User: The target is a sulfotransferase family protein from Gammaproteobacteria: MKAPRKIFITGLPRTGTTSICQAMLDLGFKVAHTAYSAEARSCAEVIADTPIFCDFEVLSKQYPEAKFVHLTRDSALWLPSIKQLLNRMFKNVTRTDGGFNPTLKRCYQSVFSPLTRDNINSDQFLSSIYQQHYHAVLNCFKEQPNRLLVIDVAQPESFTQLLSFLAIDSAPISGFKQVNIGGKITYWNSIKHINKVDSNLK

The starting antibody Fv, numbered sequentially along each chain, is: VH: QVQLVQSGAEVKKPGSSVKVSCKASGGDFLIEIFSWVRQAPGQGLEWMGGILPILRKTNYAQKFQGRVTITADESTSTAYMELSSLRSEDTAVYYCARGVIDSIPDGLDVWGQGTTVTVSS VL: QSVLTQPPSVSEAPRQRVTISCSGSSSIMGSYGINWYQQLPGKAPKLLIYYDDERPSGVSDRFSGSKSGTSASLAISGLQSEDEADYYCAAWNFVKIRAVFGGGTQLTVL

Predicted complex (target, then binder):
């Protein structure tokens, strides 16, 4: 049997990682929305969010056959969403005496640097981070462009582009599901699926 | 230092096509965005379309959709704009311009010298 | 007119301050950074302001930009005769690979 293939989702938080992870579960992949342990990284075929949005360069070298999917989102939608998230997370990301997982803290502090109250409420700062991150992803794959797909999950052609990129001829679904319907937020933890990989798998 | 050097002036007949080149130097061609902007005599700037070469991703202004084709040749660091079915109102100066996705500067920060295209019978 | 609206001309005396307005729909102004370009007669445009209020290296601090709601402004203080030019606002979106220019404003320094 072949070694399991790896697919990494490099989009910044709030670019639709839950939607693509749900679709990848429906396509039959083992999926970790985040991965904090070597066991989770080894077991999952698809990994998104933390630590991928921070560590994609290292992961590209560690997994030279891996494919990467970068998620984009309209800045008019992303800016308010990322502000809400970062303000909610700020205390637990910046404290030194506990809070979130150390890997999560490292990724957020590295990518959204300097991580301050003023910066996380500045459209200009956040847009600069978005631009720098997008540029870094493109630069990482400029010698191997066939390893990279760039999509916006809200666009109608994006699901067909994903299937083509993964060489999937037929699929049990026809598009990405909306996960924030009717004012209710669908969190990854609320999704039940046998192929979900726990972020802290031992 | 980034420079954009465009091909020379052209005189064309109505109904023909024109292809303008834009050779880039001093930058990172694959991951920069190259746009084409035209300016008819006495008129304002009009964005026609652009390309991100690494993704071969293009977008065109609706006015030019179906008549304009923008391409990039990575081996020569050259962007091209081809406009078909020329009319007299396509007489203009055609500029190429480059934008970096990085935070500084954002937008069309480097411009070519312009290429005059005259459409007359 | 359906995208970015600028006054066709403005004028002001030397050493004074002038503002040039640019307005557009909420969707354009909310999704796009607003840039300003100066075009001297017979020359290619030059970027003066990007992402609403940032200045590229080498652009004088006499030029400043702002955006509020559906309106953006370019301000030029200490007007000089060499500021006589056409000025364009533009909306720029690097993800969508899209730019939209305003109609331009002719500045005269009297």
């Amino acid at each position: 049997m072949k070694a399991p293939r790896k697919i990494f989702i490099t989009g910044l938080p709030r670019t639709g990682t839950t939607s693509i992870c749900q679709a990848m579960l429906d396509l039959g992949f083992k999926v970790a929305h985040t991965a904090y342990s070597a066991e989770a990284r080894s077991c999952a075929e698809v990994i998104a969010d933390t630590p991928i949005f921070c560590d994609f360069e290292v992961l590209s070298k560690q997994y030279p056959e891996a494919k990467f999917v970068h998620l984009t989102r309209d800045s008019a939608l992303w800016l308010p969403s990322i502000k809400q998230l970062l303000n909610r997370m700020f205390k637990n990301v910046t404290r030194t005496d506990g809070g979130f997982n150390p890997t999560l803290k490292r990724c957020y502090q590295s990518v959204f640097s300097p991580l301050t109250r003023d910066n996380i409420n500045s459209d200009q700062f956040l847009s600069s981070i978005y631009q720098q991150h997008y540029h870094a992803v493109l630069n990482c794959f400029k010698e191997q462009p066939n390893r990279l797909l760039v999509i916006d999950v809200a666009q109608p052609e994006s699901f067909t582009q994903l299937l083509s990129f993964l060489a999937i001829d037929s699929a049990p679904i026809s598009g990405f599901k909306q996960v924030n319907i009717g004012g209710k937020i669908t969190y990854w933890n609320s999704i039940k699926h046998i192929n979900k990989v726990d972020s802290n798998l031992k | 230092q980034v420079q954009l050097v465009q091909s020379g002036a052209e005189v064309k007949k109505p109904g023909s096509s024109v292809k303008v080149s834009c050779k880039a130097s001093g930058g990172d061609f694959l991951i920069e965005i190259f746009s084409w902007v035209r300016q008819a005599p006495g008129q304002g700037l009009e964005w026609m379309g652009g390309i991100l070469p690494i993704l071969r991703k293009t977008n065109y202004a609706q006015k030019f959709q179906g008549r304009v084709t923008i391409t990039a040749d990575e081996s020569t660091s050259t962007a091209y704009m081809e406009l078909s079915s020329l009319r007299s109102e396509d007489t203009a100066v055609y500029y190429c311009a480059r934008g970096v996705i990085d935070s500084i500067p954002d937008g069309l920060d480097v411009w070519g010298q312009g290429t005059t295209v005259t459409v007359s019978s | 007119q359906s995208v970015l609206t600028q006054p066709p001309s403005v004028s002001e005396a030397p050493r004074q301050r002038v503002t040039i307005s640019c307005s557009g729909s909420s969707s354009i102004m909310g999704s796009y950074g607003i840039n300003w370009y100066q075009q001297l007669p017979g020359k290619a445009p030059k970027l003066l302001i990007y992402y609403d209020d940032e200045r590229p290296s080498g652009v004088s601090d006499r030029f400043s930009g702002s955006k509020s709601g559906t309106s953006a402004s370019l301000a030029i203080s200490g007007l000089q005769s060499e500021d006589e030019a056409d000025y364009y606002c533009a909306a720029w979106n690097f993800v969508k690979i899209r730019a939209v220019f305003g109609g331009g404003t002719q500045l005269t320094v009297l």

How does it sit?

Expert: Mostly against target helices. Heavy Ile31, Ile54, Leu55 and Ile101 cover a patch around target Tyr134, His135 and Leu138, while light Phe94 and Val95 meet Tyr130 and Tyr134. Polar contacts surround these. All structures and binding effects here are computed predictions, not measurements.

User: The first trial combines heavy I54W and S103Y. Ile54 packs against target Leu138, Lys142 and Pro145; Ser103 hydrogen-bonds to Gln132. Is binding tighter or looser?

Expert: Far looser, in prediction, with no reliable pose. Either bulky ring might crowd the interface.

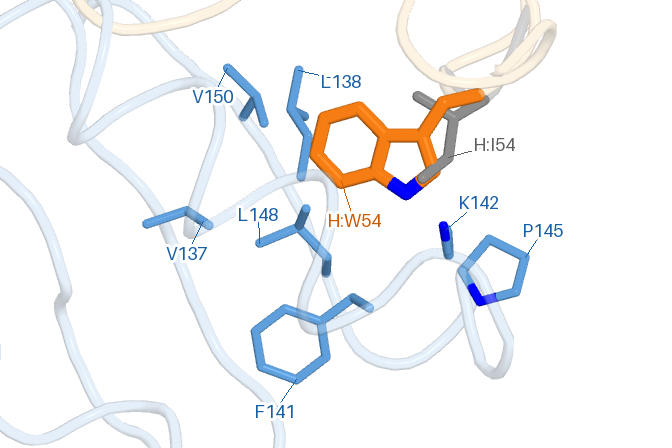
Heavy I54W, overlaid on the earlier pose near target Leu138, Lys142 and Pro145, with the old side chain gray, the new orange and the target blue. Each close-up shows one of several predicted models, with close polar atoms joined by dashes; the discussion ignores those that don't recur across predictions.

User: Do heavy I31V and D102W weaken or strengthen association? Ile31 rests on target His135, Leu138 and Asn139; Asp102 grazes Gln131, Gln132 and His135.

Expert: They greatly weaken predicted association, leaving the placement uncertain. Lost packing or added bulk could be responsible.

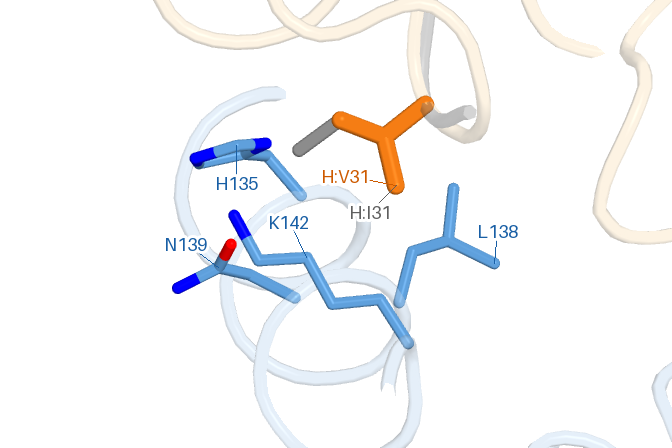
Heavy I31V beside target His135, Leu138 and Asn139.

User: Might light G30D with E54A bind more poorly? Gly30 has no steady contact; Glu54 hydrogen-bonds to target Gln124.

Expert: No, binding should be similar, and the parent sequence stays. Asp30 brushes target Leu79 and Ala54 only skims Gln124. Light Tyr51 gains contacts with Gln131, perhaps compensating.

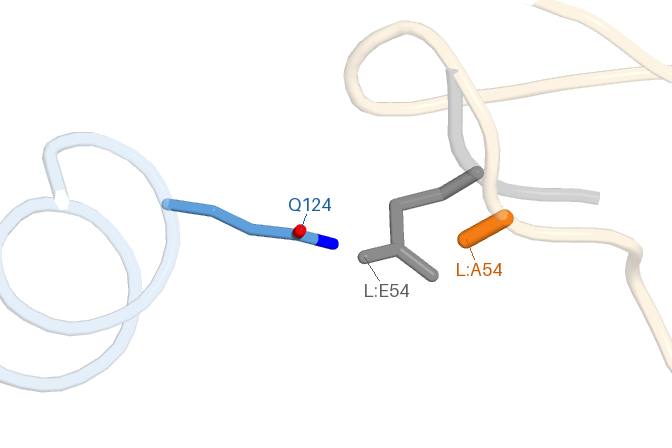
Light E54A beside target Gln124.

User: Is binding preserved, improved or reduced after heavy L30P and light S31Q? Leu30 grazes target Lys142; Ser31 makes a backbone hydrogen bond with Ser75.

Expert: Sharply reduced, the model predicts, and no dependable pose emerges. Proline may distort its loop, or glutamine may fit poorly.

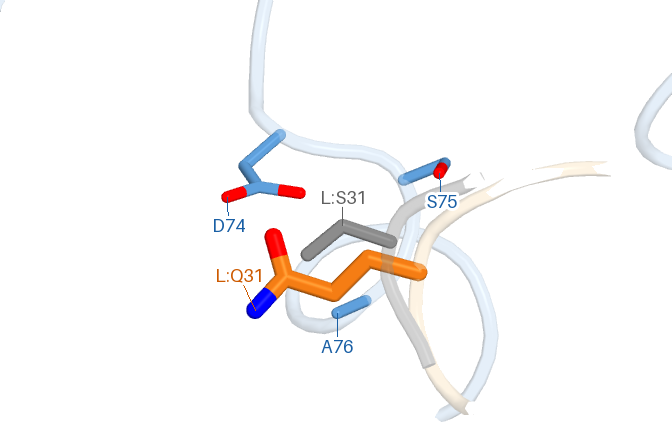
Light S31Q, overlaid on the earlier pose near target Asp74, Ser75 and Ala76.

User: Light Tyr51 lies against target Gln124 and Ser127, hydrogen-bonding to the latter. Does Y51L bind more tightly or loosely?

Expert: More loosely, by prediction. Leucine only brushes Gln124 and Gln131, probably because it lacks the ring's reach and its hydroxyl.

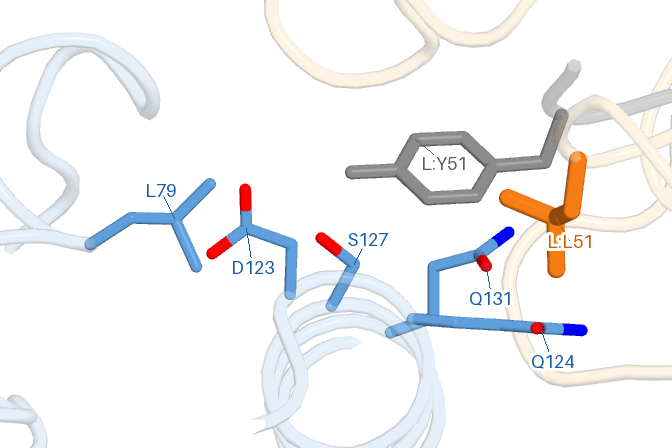
Light Y51L near target Gln124, Ser127 and Gln131.

User: Light Val95 nestles against target Thr72, Tyr130 and Tyr134. Does V95L weaken or strengthen association?

Expert: It strengthens predicted association and enters the parent sequence. Leucine keeps the same partners and may fill the space better, although heavy Asp106 loses its bond to target Gln131 and light Tyr51 its packing against Ser127.

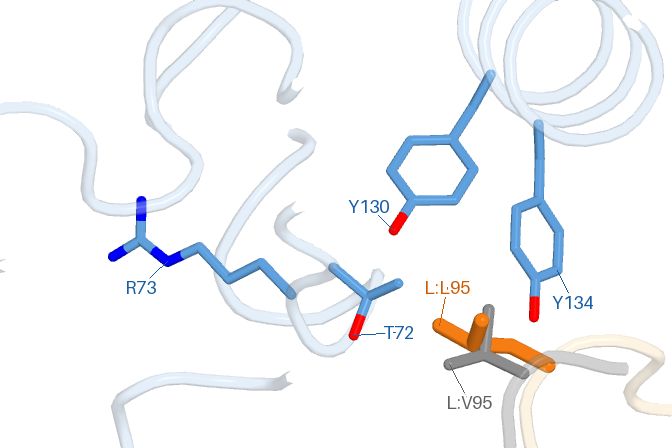
Light V95L among target Thr72, Tyr130 and Tyr134.

User: Might heavy L52F with I54Y bind more poorly? Leu52 skims target Tyr134 and Leu138; Ile54 still meets Leu138, Lys142 and Pro145.

Expert: Yes, much poorer binding is expected, without a credible pose. Both failed pairs involving heavy 54 put a ring there, suggesting limited room, though neither isolates it.

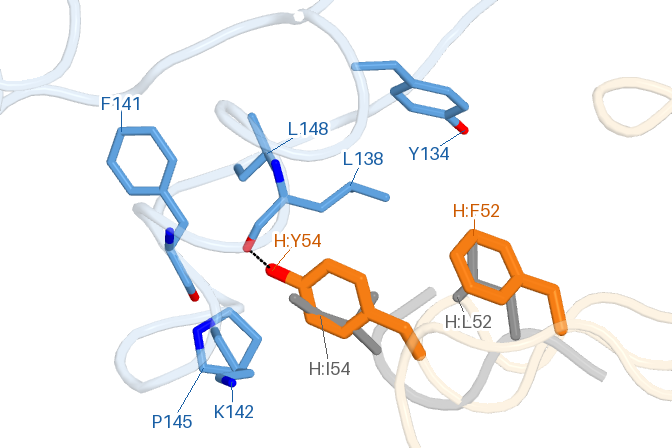
Heavy L52F and I54Y near target Tyr134, Leu138 and Lys142.

User: Light Phe94 contacts target Tyr130, Gln131 and Tyr134; light Lys96 now only grazes Asp74. Is binding preserved, improved or reduced with F94S and K96R?

Expert: Reduced, in the model. Arg96 forms a salt bridge with Asp74, but Ser94 merely brushes Gln131, and light Leu95 shifts from Thr72 to Gln131. The lost aromatic packing probably outweighs the bridge.

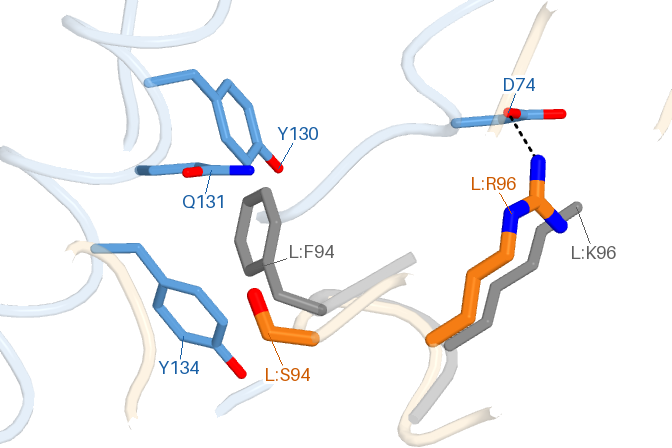
Light F94S and K96R near target Asp74, Tyr130 and Tyr134.

User: Heavy Asp28 forms a salt bridge with target Lys142. Is D28R tighter or looser?

Expert: Predicted binding is far looser. Arginine hydrogen-bonds to target His135 instead, and the contacts lost with V95L return. The likely cost is replacing attraction to Lys142 with repulsion.

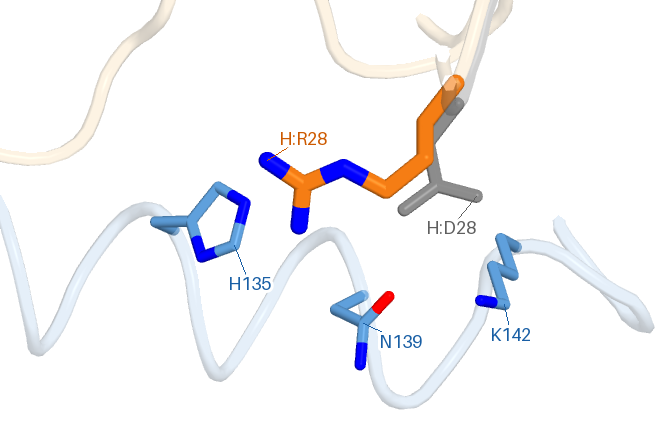
Heavy D28R near target His135 and Lys142.

User: Do heavy I101Y and light D53N weaken or strengthen association? Ile101 sits against target Tyr134 and His135; Asp53 skims Gln124.

Expert: They weaken it greatly in prediction, with no trustworthy pose. Tyrosine may be too large, though the lost charge could also matter.

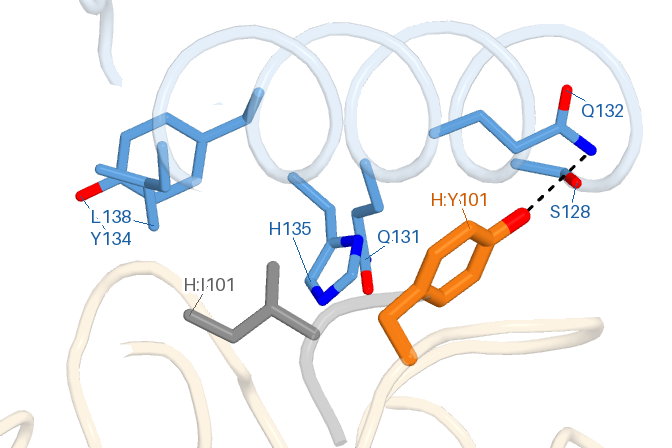
Heavy I101Y near target Tyr134 and His135.

User: Might heavy L55W with S103R bind more poorly? Leu55 contacts target Leu138 and Val150; Ser103 now lightly touches Ser128, Gln131 and Gln132.

Expert: Yes, it should bind far more poorly. Trp55 adds target Leu148 and Arg103 leans on Ser128, but heavy Ile54 loses its packing against Leu138. The larger side chains may disturb their neighbours' fit.

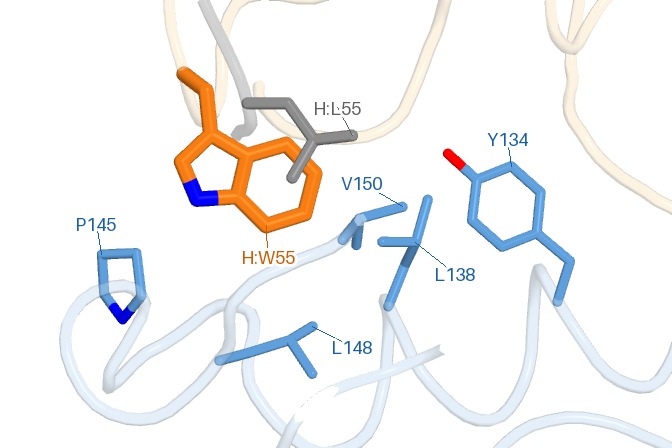
Heavy L55W near target Leu138, Leu148 and Val150.

User: Light Tyr51 contacts target Gln124 and Ser127; light Leu95 meets Thr72, Tyr130 and Tyr134. Do Y51N and L95W preserve, improve or reduce binding?

Expert: They severely reduce predicted binding, and the pose is unresolved. Losing Tyr51 probably hurts again, and tryptophan may overfill its site.

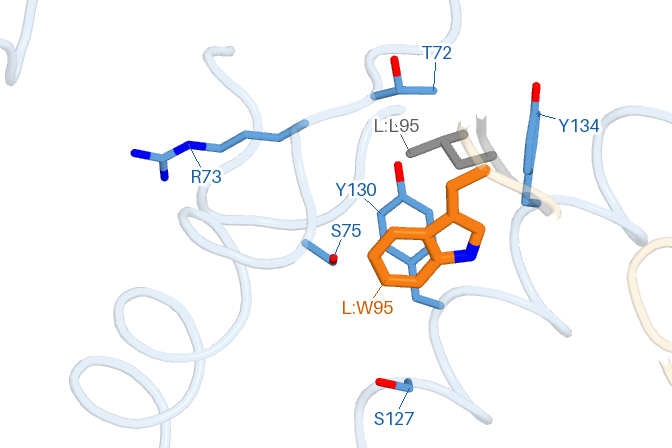
Light L95W among target Thr72, Tyr130 and Tyr134.

User: Heavy Ile101 rests on target Tyr134 and His135. Is I101V tighter or looser?

Expert: Neither; it should bind about as well, so the parent sequence stands. Valine keeps both partners and adds Leu138, suggesting a smaller aliphatic residue suffices.

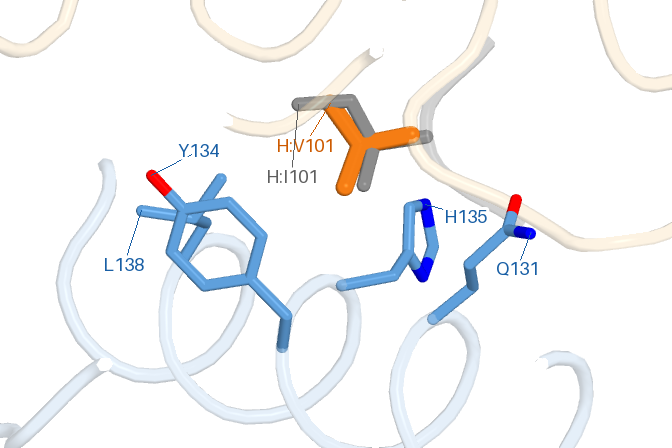
Heavy I101V near target Tyr134, His135 and Leu138.

User: Do heavy D102K and light E54S weaken or strengthen association? Asp102 grazes target Gln131, Gln132 and His135; Glu54 hydrogen-bonds to Gln124.

Expert: They strengthen predicted association, and both join the parent sequence. Lys102 packs against His135, while Ser54 has no steady contact. The new packing or the removal of negative charge may help.

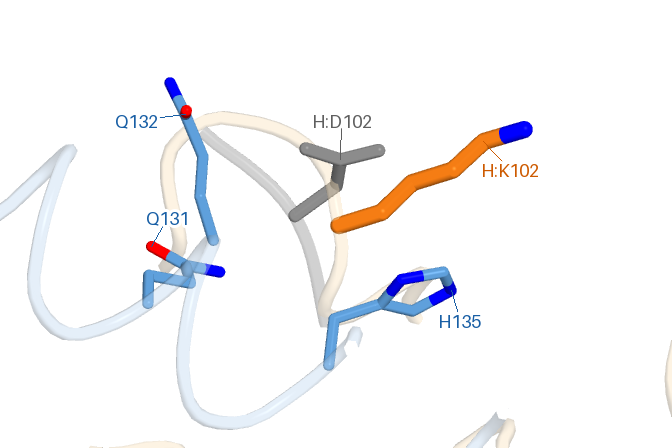
Heavy D102K near target Gln131, Gln132 and His135.

User: Might heavy I54L with K102N bind more poorly? Ile54 meets target Leu138, Lys142 and Pro145; Lys102 meets His135.

Expert: No, similar binding is expected, and neither is kept. Both retain those contacts, suggesting that heavy 54 accepts a similarly sized aliphatic residue and heavy 102 needs no positive charge.

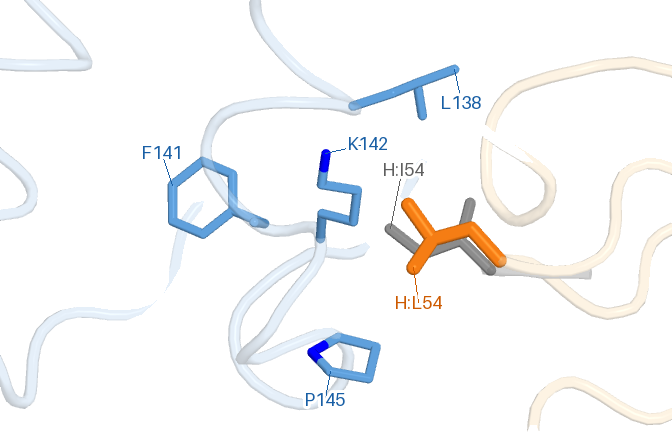
Heavy I54L near target Leu138, Lys142 and Pro145.

User: Is binding preserved, improved or reduced with heavy V100A and I101L? Val100 has no steady contact; Ile101 lies against target Tyr134 and His135.

Expert: Improved, by prediction, and the parent sequence takes both. Ala100 brushes target Gln131, while Leu101 keeps the packing and adds a backbone hydrogen bond to Gln131. Together they may let the loop settle closer.

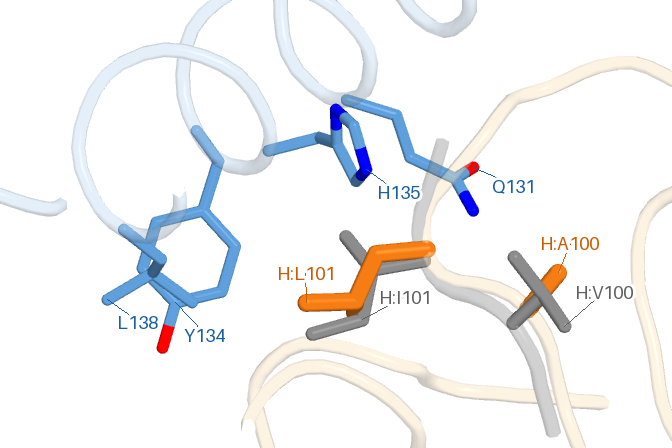
Heavy V100A and I101L near target Gln131, Tyr134 and His135.

User: Heavy Ser103 now hydrogen-bonds to target Ser128 and Gln132; light Leu95 contacts Thr72, Tyr130 and Tyr134. Is heavy S103K with light L95V tighter or looser?

Expert: Looser, the model predicts. Val95 keeps its partners, but Lys103 has no steady contact, heavy Leu101 loses its backbone bond, and light Phe94 slips off Tyr130 and Gln131. Losing serine's bonds and leucine's fit could both contribute.

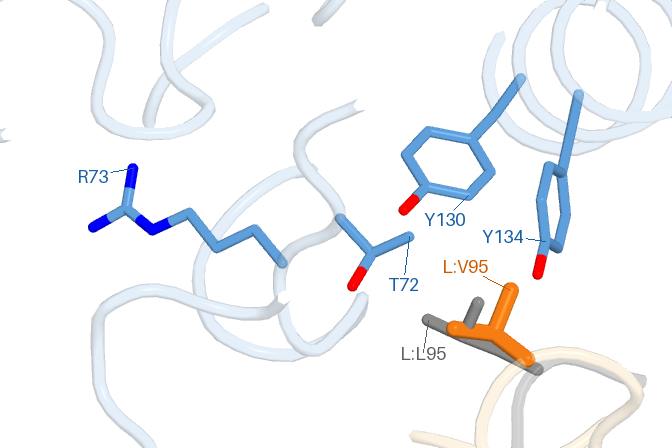
Light L95V among target Thr72, Tyr130 and Tyr134.

User: Which design is best overall?

Expert: The one carrying heavy V100A, I101L and D102K with light E54S and V95L. It is predicted to bind far better than the start, with a confidently modelled interface: VH: QVQLVQSGAEVKKPGSSVKVSCKASGGDFLIEIFSWVRQAPGQGLEWMGGILPILRKTNYAQKFQGRVTITADESTSTAYMELSSLRSEDTAVYYCARGALKSIPDGLDVWGQGTTVTVSS VL: QSVLTQPPSVSEAPRQRVTISCSGSSSIMGSYGINWYQQLPGKAPKLLIYYDDSRPSGVSDRFSGSKSGTSASLAISGLQSEDEADYYCAAWNFLKIRAVFGGGTQLTVL

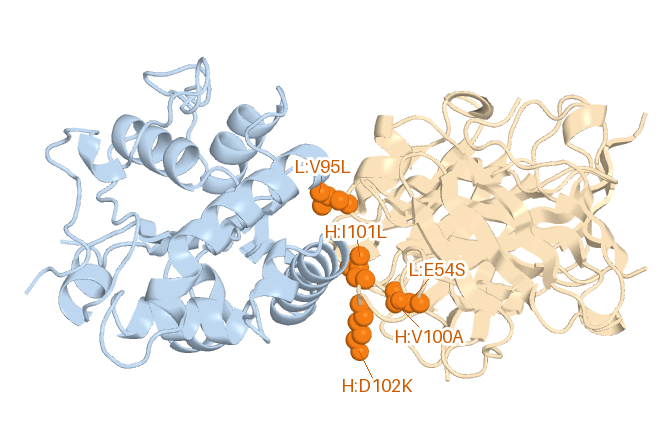
The final complex, with the target pale blue, the binder pale orange and changed side chains as orange spheres.

User: What does this target want from a binder?

Expert: The predictions favor medium aliphatic side chains at heavy 31, 54, 55 and 101, covering the patch around target Tyr134, His135 and Leu138. Against target Tyr130 and Tyr134, they favor phenylalanine at light 94 and leucine at light 95.

Around that core, they favor heavy Asp28 opposite target Lys142, light Tyr51 at Ser127, lysine or asparagine at heavy 102 against His135, and small, polar heavy Ser103 by Ser128 and Gln132. Light Lys96 pairs with target Asp74.

They disfavor reversing the charge at heavy 28 or replacing light Tyr51. New aromatic rings in the core and large residues at heavy 103 also fare badly, though always alongside another mutation, so those warnings are less certain.